# Shaping an antibody Fv against an Arm DNA-binding domain

Target, an Arm DNA-binding domain-containing protein from Bacteroidota (possibly one domain of it): MKTKTSLLFYLKKPKNYQKGPVPIYLRITVESKRAEFITGRECEPGRWNAVAGRVTGAKEAVKSVNVYLGNLEQQLLDNGRDNQKQVSERRS

Starting antibody Fv: VH: EVQLLESGGGLVQPGGSLRLSCAASGFIFIPNVMSWVRQAPGKGLEWVSAIGFDNGNTYYADSVKGRFTISRDNSKNTLYLQMNSLRAEDTAVYYCVKDLFPDDDDWDEDKDSWGRGTTVTVSS VL: QSVLTQPPSVSEAPGQRVTIACSGSSSDIEDKYVSWYQQLPGKAPTLLIYYDDERPSGVSDRFSGSKSGTSASLAISGLQSEDEADYYCAAWDDRRISAVFGGGTKVTVL

Predicted structure:
């Protein structure tokens, strides 16, 4: 049985959010344990496709963000065995 | 456990160059923002630079822009800082820092980890 | 280039409470998240507080953080000799991936 690993990109509203772009975070879940990471990218909530985990639109700025998120996702998937090992090593 | 081990410090003349390395283990390296923070002798902490998951996503303090280059090798779990055109005011202990920008996760004890530091001395 | 303002030193008797202020502009403190670090003599800093008032696992509840307006504060209750250290606030912005530190406060246990 392969270890289940899932990746989720989501918007994390700051404590005092009023309006404007919201930071995009990455959640990695390995066997019910999870870790969350800042991506250094942001998105207006109305432009976020939560099912796809991507920004909506055809402008070059949107493409740049989605390429960045896709590259991060692909690199993590390509290193799945190593990521599982590293998660286990974080636990004492 | 999270381990960060800096190396590459030393004595260098003004205008010289050094390359610092930070070997990382015990955590998922790729998605972590990695940072360099320095501390001059007897002084406080100063953020120097940060890097996202790849080398196209770099950030610098104004004091080092154009002279320092942060980079990473995700296949070796290693962070680098290339320091050029060094000045006396760059003299400091340089710390490798994982996740200086803490977030929520199940591993609270790993929110922020610092290496032991490596010393850079810029002197005539 | 902003530097957060902290008192250079504070001191108090064992068992007492000290409070360390950290102040800056609205763009340095009010709109950002504040973290606090402890640096024991000769050691690297360690995280005490993040997101203004959250404690990592393993940090004593004697340490507490708060933020109001353009000022943040670290409180240490039940002061012990092992709390003698330098304490730094830092403000960070998860949109721009940058940080600024305070000048540091030396805590002395009398």
């Amino acid at each position: 049985m392969k270890t289940k690993t899932s990746l989720l990109f989501y918007l994390k509203k700051p404590k005092n959010y009023q309006k404007g772009p919201v930071p995009i975070y990455l959640r990695i879940t390995v066997e019910s344990k999870r870790a969350e990471f800042i991506t250094g990218r942001e998105c207006e909530p109305g432009r976020w496709n939560a099912v796809a985990g991507r920004v909506t639109g055809a402008k070059e700025a949107v493409k740049s963000v989605n390429v960045y998120l896709g590259n991060l996702e692909q690199q993590l998937l390509d290193n799945g065995r190593d990521n599982q090992k590293q998660v286990s090593e974080r636990r004492s | 456990e999270v381990q960060l081990l800096e190396s590459g410090g030393g004595l260098v003349q003004p205008g010289g160059s050094l390359r610092l390395s930070c070997a990382a283990s015990g955590f998922i390296f790729i998605p972590n923002v990695m940072s360099w923070v320095r501390q001059a002798p007897g002084k406080g902490l100063e953020w120097v630079s940060a890097i996202g998951f790849d080398n196209g996503n770099t950030y610098y303090a104004d004091s080092v822009k154009g002279r320092f280059t942060i980079s990473r090798d995700n296949s070796k779990n290693t962070l680098y800082l290339q320091m050029n055109s060094l000045r006396a005011e760059d003299t400091a202990v340089y710390y490798c820092v994982k996740d200086l920008f803490p977030d929520d996760d199940d591993w609270d004890e790993d929110k922020d980890s610092w290496g032991r530091g490596t010393t850079v001395t810029v002197s005539s | 280039q902003s530097v957060l303002t902290q008192p250079p030193s504070v001191s108090e008797a064992p068992g007492q409470r000290v409070t360390i202020a950290c102040s800056g502009s609205s763009s340095d403190i009010e709109d950002k998240y504040v973290s606090w670090y402890q640096q024991l003599p000769g050691k690297a800093p360690t995280l005490l507080i993040y997101y203004d008032d959250e404690r990592p696992s393993g940090v004593s509840d004697r340490f507490s953080g708060s933020k109001s307006g353009t000022s943040a504060s670290l409180a240490i209750s039940g002061l012990q000799s092992e709390d003698e250290a330098d304490y730094y606030c830092a403000a960070w912005d998860d949109r721009r991936i940058s940080a600024v530190f305070g000048g540091g406060t030396k805590v002395t246990v009398l």

The site spanned the target's strands around Tyr25, Ile28 and Lys33 to Glu42, and a helical stretch from Tyr68 to Arg90. Heavy-chain loops reached both regions, while the light chain met Lys12, Lys15, Pro23 and Tyr25. Numbering runs sequentially along each chain.

All structures and binding outcomes here were computed, and none was tested by experiment. Each candidate was compared with the parent, the best design up to that point.

## CDR-H1 and the neighboring loops

The first candidate changed heavy-chain phenylalanine 27 to glycine and aspartate 105 to asparagine. The old residues lay against the target's Arg90 and Ala35, respectively. Versus the parent, this variant was predicted to be a far weaker binder. No reliable binding pose emerged, so contacts could not explain the loss.

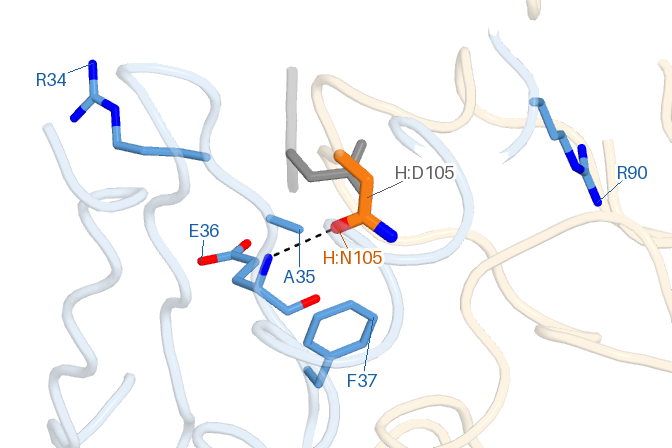
Heavy-chain aspartate 105 to asparagine near target Ala35 and Glu36, with the old side chain gray, the new one orange and target residues blue. Dashes in these pictures mark polar contacts in a single prediction; the description keeps to bonds found in a majority of the models.

Next came heavy-chain proline 31 to tyrosine and phenylalanine 53 to leucine. The proline nestled among the target's Ile28, Phe37 and Leu76, and the phenylalanine covered Tyr68, Asn71 and Leu72. The pair appeared to impair predicted binding severely. Again the complex could not be modelled with confidence. Tyrosine may have overfilled the proline's niche, though either substitution could have been responsible.

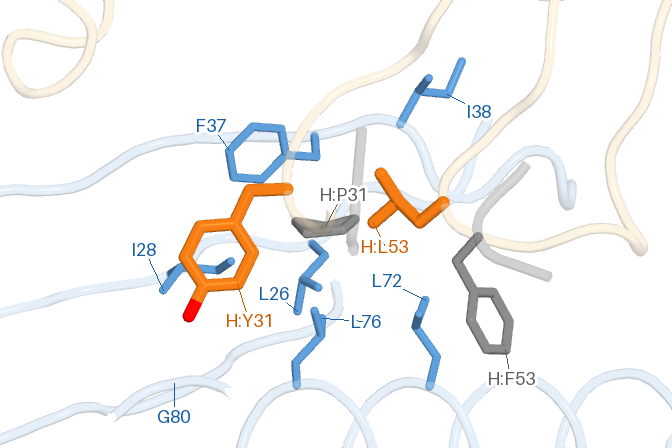
Heavy-chain proline 31 to tyrosine and phenylalanine 53 to leucine, with target Ile28, Phe37, Leu72 and Leu76.

Heavy-chain asparagine 32 to arginine, at a contact with target Phe37, was paired with phenylalanine 53 to tryptophan on the Tyr68 helix. The predicted result was a binder on par with the parent. Tryptophan kept the helix contacts, reached Gln75 and hydrogen-bonded to Tyr68. Arginine still touched Phe37 but brought positive charge near target Arg90, so gain and cost may have cancelled.

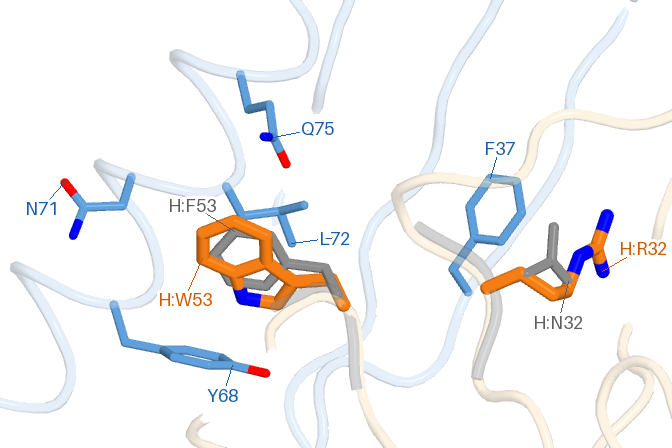
Heavy-chain phenylalanine 53 to tryptophan and asparagine 32 to arginine, with target Phe37, Tyr68 and Leu72.

Another candidate combined heavy-chain isoleucine 28 to glutamine with light-chain aspartate 52 to tryptophan. The isoleucine touched target Asn83 and Val87, and the aspartate formed a salt bridge with Lys15. The modelled interaction was preserved. Glutamine only grazed the target and tryptophan found no lasting contact, but new hydrogen bonds from heavy-chain Asn57 and Tyr59 to the target backbone may have compensated.

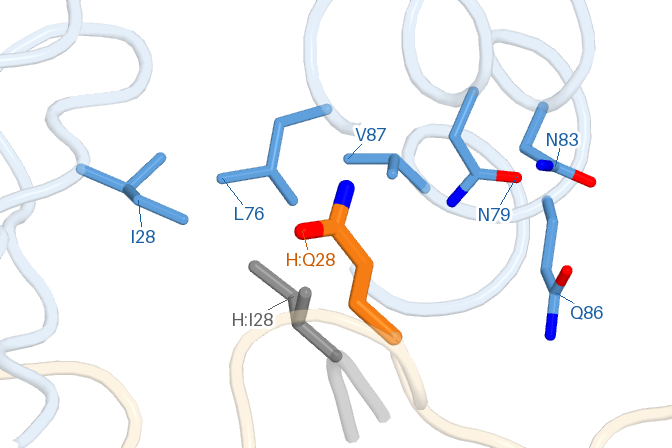
Heavy-chain isoleucine 28 to glutamine, with target Ile28, Leu76, Asn83 and Val87.

In CDR-H3, heavy-chain aspartate 104 to glycine accompanied aspartate 105 to glutamate. The former had brushed target Lys12 and Glu36, and the latter rested on Ala35. Versus the parent, this was predicted to be an equally good binder. Glycine made no stable contact, and glutamate sat near target Glu36, so removing one acid may have been offset by placing another poorly.

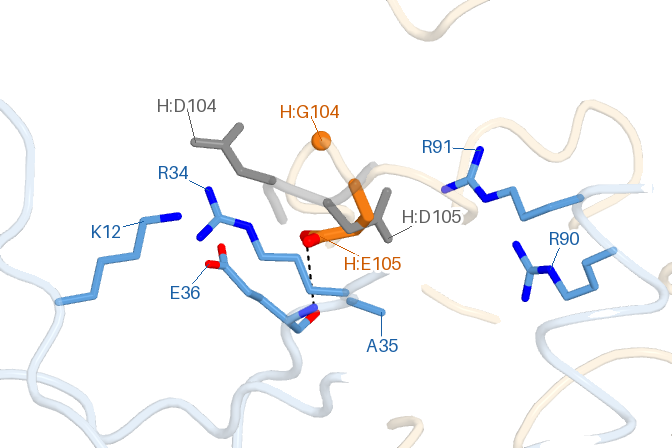
Heavy-chain aspartate 105 to glutamate and aspartate 104 to glycine, with target Lys12, Ala35 and Glu36.

Heavy-chain glycine 26 to serine and phenylalanine 27 to leucine altered a residue skimming target Gln86 and Arg90 and the ring lying on Arg90. Together they appeared to damage predicted binding badly. No dependable pose was found. Both candidates lacking Phe27 had fared this way, suggesting that the ring supported the loop, although it was never replaced alone.

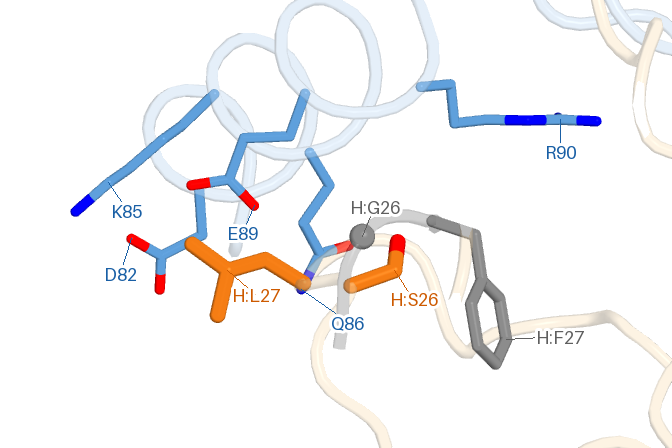
Heavy-chain phenylalanine 27 to leucine and glycine 26 to serine, laid onto the parent's pose near target Gln86 and Arg90.

Heavy-chain isoleucine 28 to phenylalanine came with glycine 52 to leucine. The isoleucine met target Asn83 and Val87, while the glycine hardly reached Tyr68. The prediction was a better binder than the parent, and both substitutions were carried forward. Phenylalanine settled against the target's Ile28 and Leu76, and heavy-chain Trp107 also reached that isoleucine. Leucine lightly touched Thr39 to Arg41 and Tyr68. Fuller burial of nonpolar surface plausibly outweighed a lost salt bridge between heavy-chain Asp110 and target Arg90.

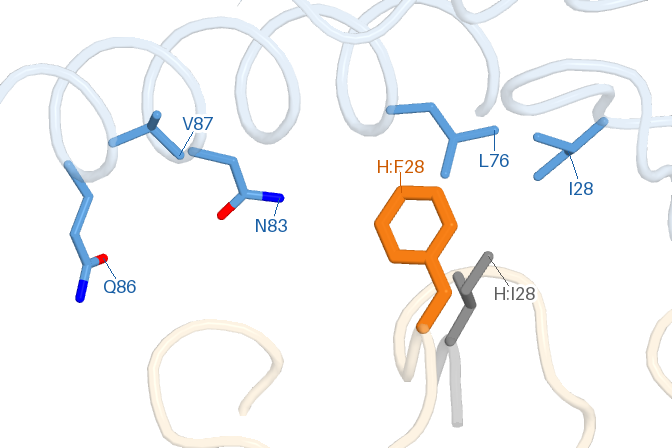
Heavy-chain isoleucine 28 to phenylalanine, with target Ile28, Leu76, Asn83 and Val87.

## The strands and the Tyr68 helix

Heavy-chain isoleucine 30 to proline was tried with light-chain aspartate 94 to histidine. The isoleucine lay along target Gln75, Leu76 and Asn79, and the aspartate touched Pro23 and hydrogen-bonded to Tyr25. The modelled interaction was weakened. Proline retained only Asn79, while histidine met Pro14 and Pro23 but gave up the hydrogen bond. Either loss could have mattered.

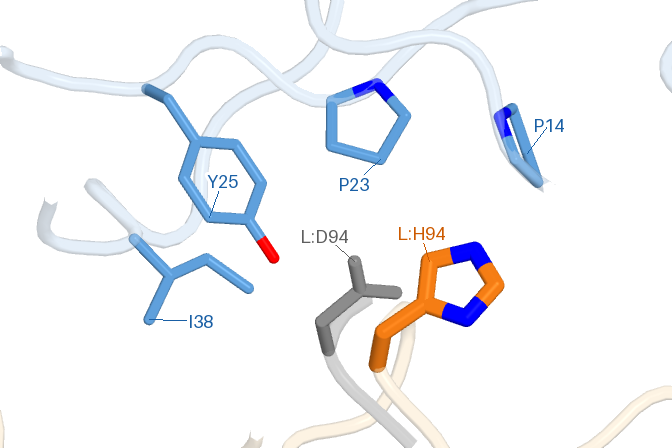
Light-chain aspartate 94 to histidine, with target Pro14, Pro23 and Tyr25.

The next candidate changed heavy-chain leucine 52 to serine and aspartate 106 to glutamate. The leucine loosely bordered target Thr39 to Arg41 and Tyr68, and the aspartate touched Lys33 and bonded to the Arg34 backbone. Versus the parent, this was predicted to be the weaker binder. Serine hydrogen-bonded to Tyr68, glutamate kept only the main-chain pairing with Arg34, and heavy-chain Phe28 slipped off target Ile28. The new polar bond apparently did not repay the lost packing.

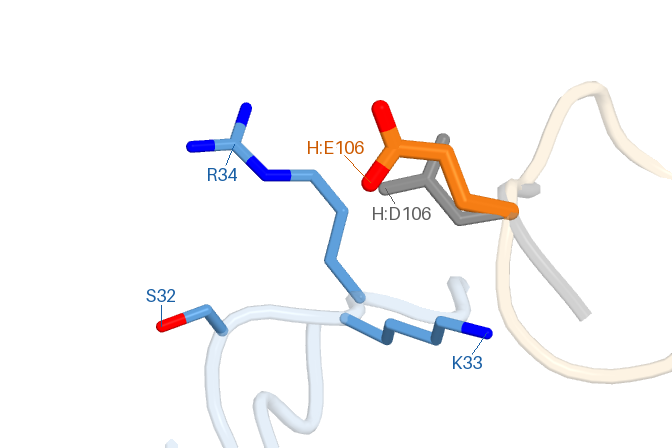
Heavy-chain aspartate 106 to glutamate, with target Ser32, Lys33 and Arg34.

Heavy-chain phenylalanine 53 to serine, made alone, replaced the ring covering target Tyr68, Asn71, Leu72 and Gln75. It appeared to impair predicted binding. Serine scarcely reached the helix. Given the earlier tolerance of tryptophan, this surface seemed to want a broad aromatic side chain.

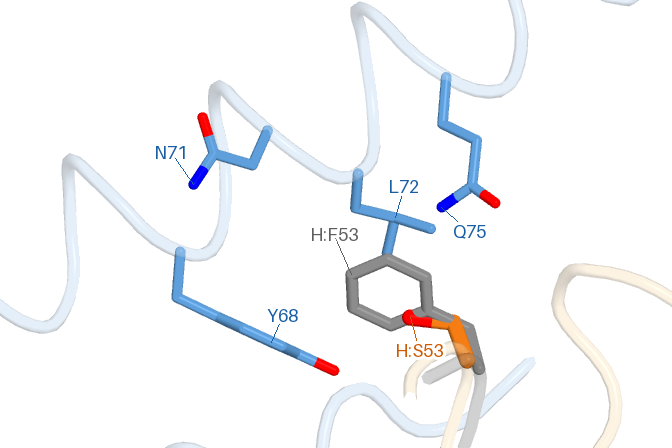
Heavy-chain phenylalanine 53 to serine, with target Tyr68, Asn71, Leu72 and Gln75.

Heavy-chain leucine 52 to serine, beside target Thr39 and Tyr68, was then paired with aspartate 105 to tryptophan, over Ala35. The predicted result was a much poorer binder than the parent. Both new residues made only glancing contacts, and heavy-chain Trp107 left target Ile28. The bulky ring may have fitted the strand poorly, adding to any cost of serine.

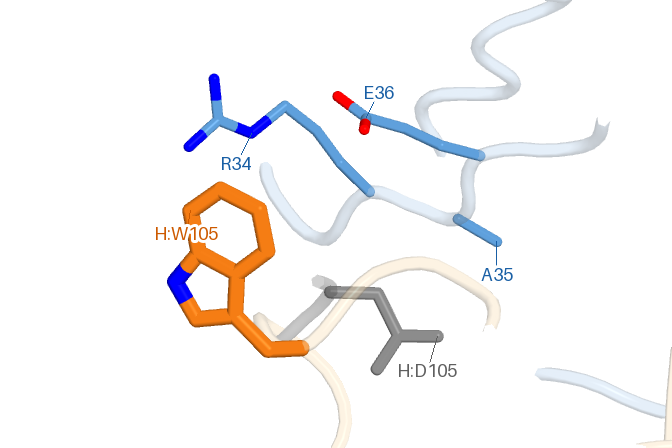
Heavy-chain aspartate 105 to tryptophan, with target Arg34, Ala35 and Glu36.

Heavy-chain aspartate 106 to glutamate was next made by itself, at the contact with target Lys33 and the Arg34 backbone. The modelled interaction was strengthened, and this candidate became the parent. Glutamate kept both backbone bonds and lay against both basic residues, while heavy-chain Asp104 gained a main-chain bond to target Glu36. The longer side chain probably helped the loop align with the strand. This also implicated serine 52 in the earlier pair's decline.

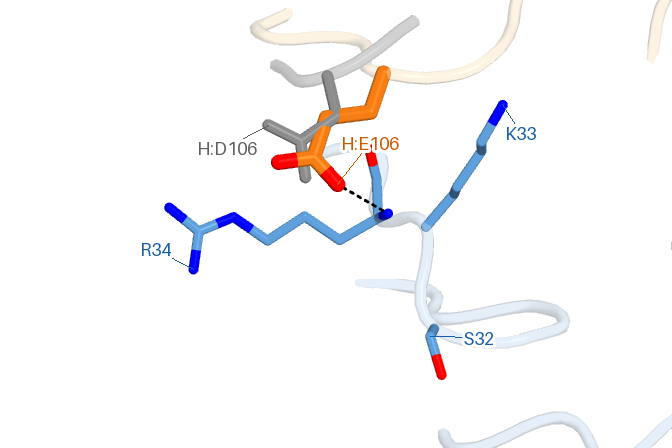
Heavy-chain aspartate 106 to glutamate, beside target Lys33 and Arg34.

Heavy-chain phenylalanine 28 to lysine was combined with aspartate 54 to alanine. The ring sat on target Ile28 and Leu76, whereas the aspartate had no consistent partner. Versus the parent, this was predicted to be a far weaker binder. The antibody shifted, lysine merely grazed Val87, and heavy-chain Ile30 left the helix, although alanine found Leu72. A charged side chain probably suited the nonpolar patch poorly.

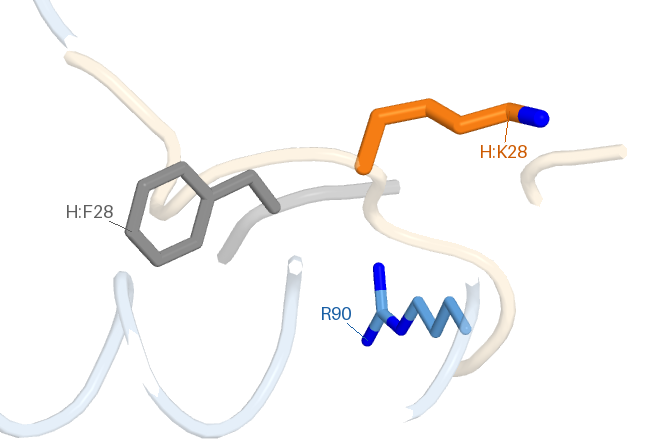
Heavy-chain phenylalanine 28 to lysine near target Arg90, with the parent laid onto the new pose.

Heavy-chain aspartate 103 to valine and aspartate 105 to serine replaced residues touching target Glu36 and Phe37, and Ala35, respectively. The pair appeared to improve predicted binding, and both were kept. Valine lay on Glu36, serine stayed on Ala35, and heavy-chain Asn74 gained a hydrogen bond to target Gln84. Shedding negative charge near Glu36 without adding much bulk was a plausible reason, though the two contributions were not separated.

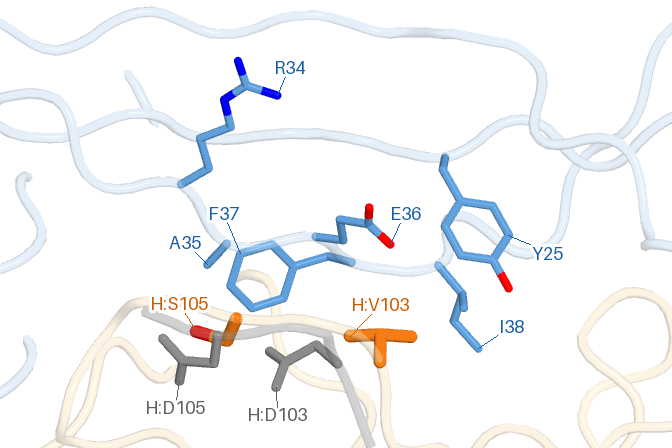
Heavy-chain aspartate 103 to valine and aspartate 105 to serine, with target Ala35, Glu36 and Phe37.

## The Gly40 loop and the helical face

Heavy-chain leucine 52 to phenylalanine enlarged a residue in light contact with target Thr39 to Arg41 and Tyr68. The prediction was a poorer binder than the parent. The ring pressed against Ile38, Thr39 and Gly40, but the pose moved and heavy-chain Phe28 came off target Leu76. A tighter local fit seemed to cost more valuable packing elsewhere.

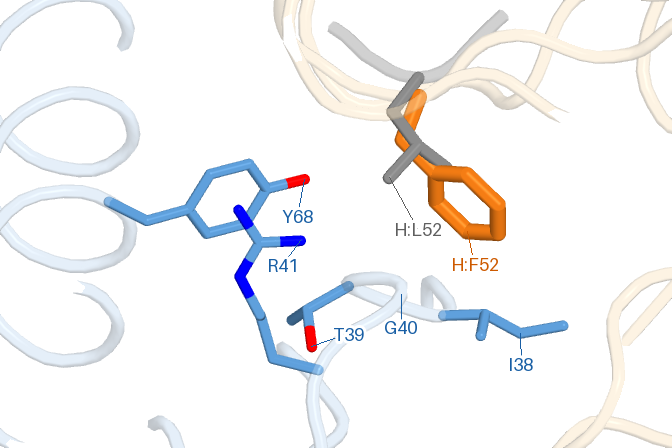
Heavy-chain leucine 52 to phenylalanine, with target Ile38, Thr39, Gly40 and Tyr68.

Heavy-chain glutamate 109 to aspartate shortened a residue that now formed salt bridges with target Arg81 and Lys85. The modelled interaction was preserved, and the parent stayed. Aspartate lost both bridges and leaned on Arg90 instead, suggesting that these particular pairings contributed little.

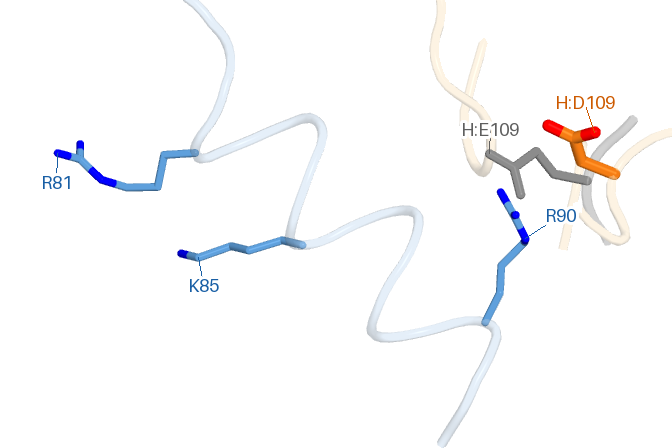
Heavy-chain glutamate 109 to aspartate, with target Arg81, Lys85 and Arg90.

Heavy-chain proline 31 to asparagine came with asparagine 57 to serine. The proline sat among target Ile28, Phe37 and Leu76, while the asparagine touched Tyr68 and hydrogen-bonded to Arg41. Versus the parent, this was predicted to be a much weaker binder. Position 31 lost target Ile28, serine lost the Arg41 bond, and heavy-chain Phe28 left Leu76. Proline's rigid, nonpolar ring may have organized CDR-H1, but it was only ever replaced in pairs.

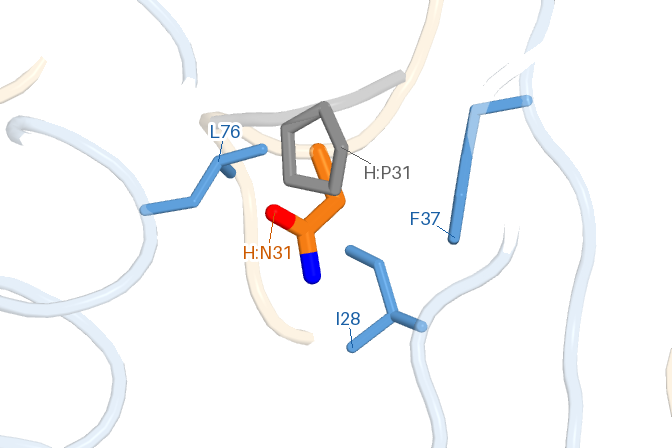
Heavy-chain proline 31 to asparagine, with target Ile28, Phe37 and Leu76.

Light-chain arginine 95 to phenylalanine replaced a residue touching target Pro23 and forming a salt bridge with Glu42. It appeared to leave predicted binding unchanged and was not kept. The ring lay along Gly40, Arg41 and Glu42, apparently trading charge pairing for packing of similar worth.

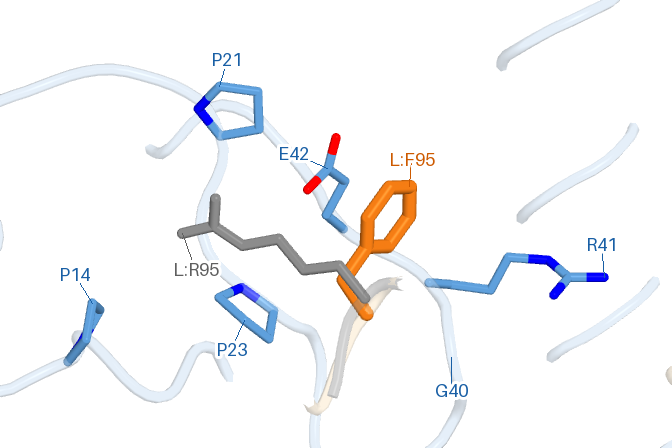
Light-chain arginine 95 to phenylalanine, with target Pro23, Gly40, Arg41 and Glu42.

## What this target wants

The best design carried heavy-chain Phe28, Leu52, Val103, Ser105 and Glu106. It had a confidently modelled interface and was predicted to bind far better than the start.

Final Fv: VH: EVQLLESGGGLVQPGGSLRLSCAASGFFFIPNVMSWVRQAPGKGLEWVSAILFDNGNTYYADSVKGRFTISRDNSKNTLYLQMNSLRAEDTAVYYCVKDLFPVDSEWDEDKDSWGRGTTVTVSS VL: QSVLTQPPSVSEAPGQRVTIACSGSSSDIEDKYVSWYQQLPGKAPTLLIYYDDERPSGVSDRFSGSKSGTSASLAISGLQSEDEADYYCAAWDDRRISAVFGGGTKVTVL

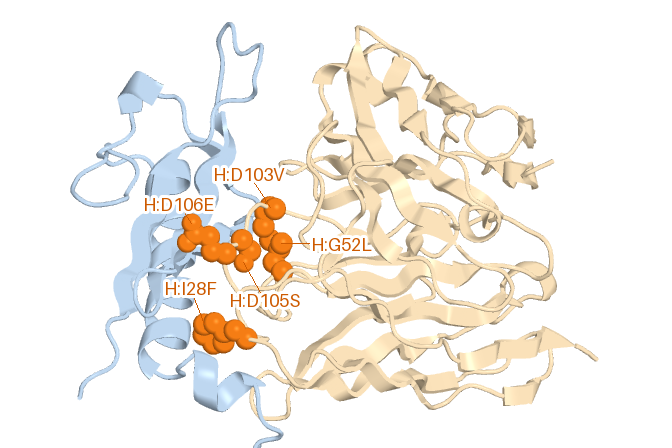
The final complex, with the target pale blue, the antibody pale orange and side chains differing from the start as orange spheres.

The predictions favored nonpolar coverage of the target's Ile28, Phe37 and Leu76, supplied by heavy-chain Phe28, Ile30, Pro31 and Trp107. They also favored an aromatic residue at heavy-chain 53 on the Tyr68 helix, and leucine over serine or phenylalanine at 52. Along the target's Lys33 to Glu36, they preferred backbone pairing with CDR-H3, glutamate at heavy-chain 106 and compact, uncharged residues at 103 and 105.

Individual salt bridges to the target's Lys15, Glu42, Arg81 and Lys85 looked negotiable. The combinations that fared worst in the models replaced heavy-chain Phe27 or Pro31, or put lysine at 28 or tryptophan at 105. Those changes are best avoided, as is any local gain that pulls heavy-chain Phe28 away from the target's nonpolar patch.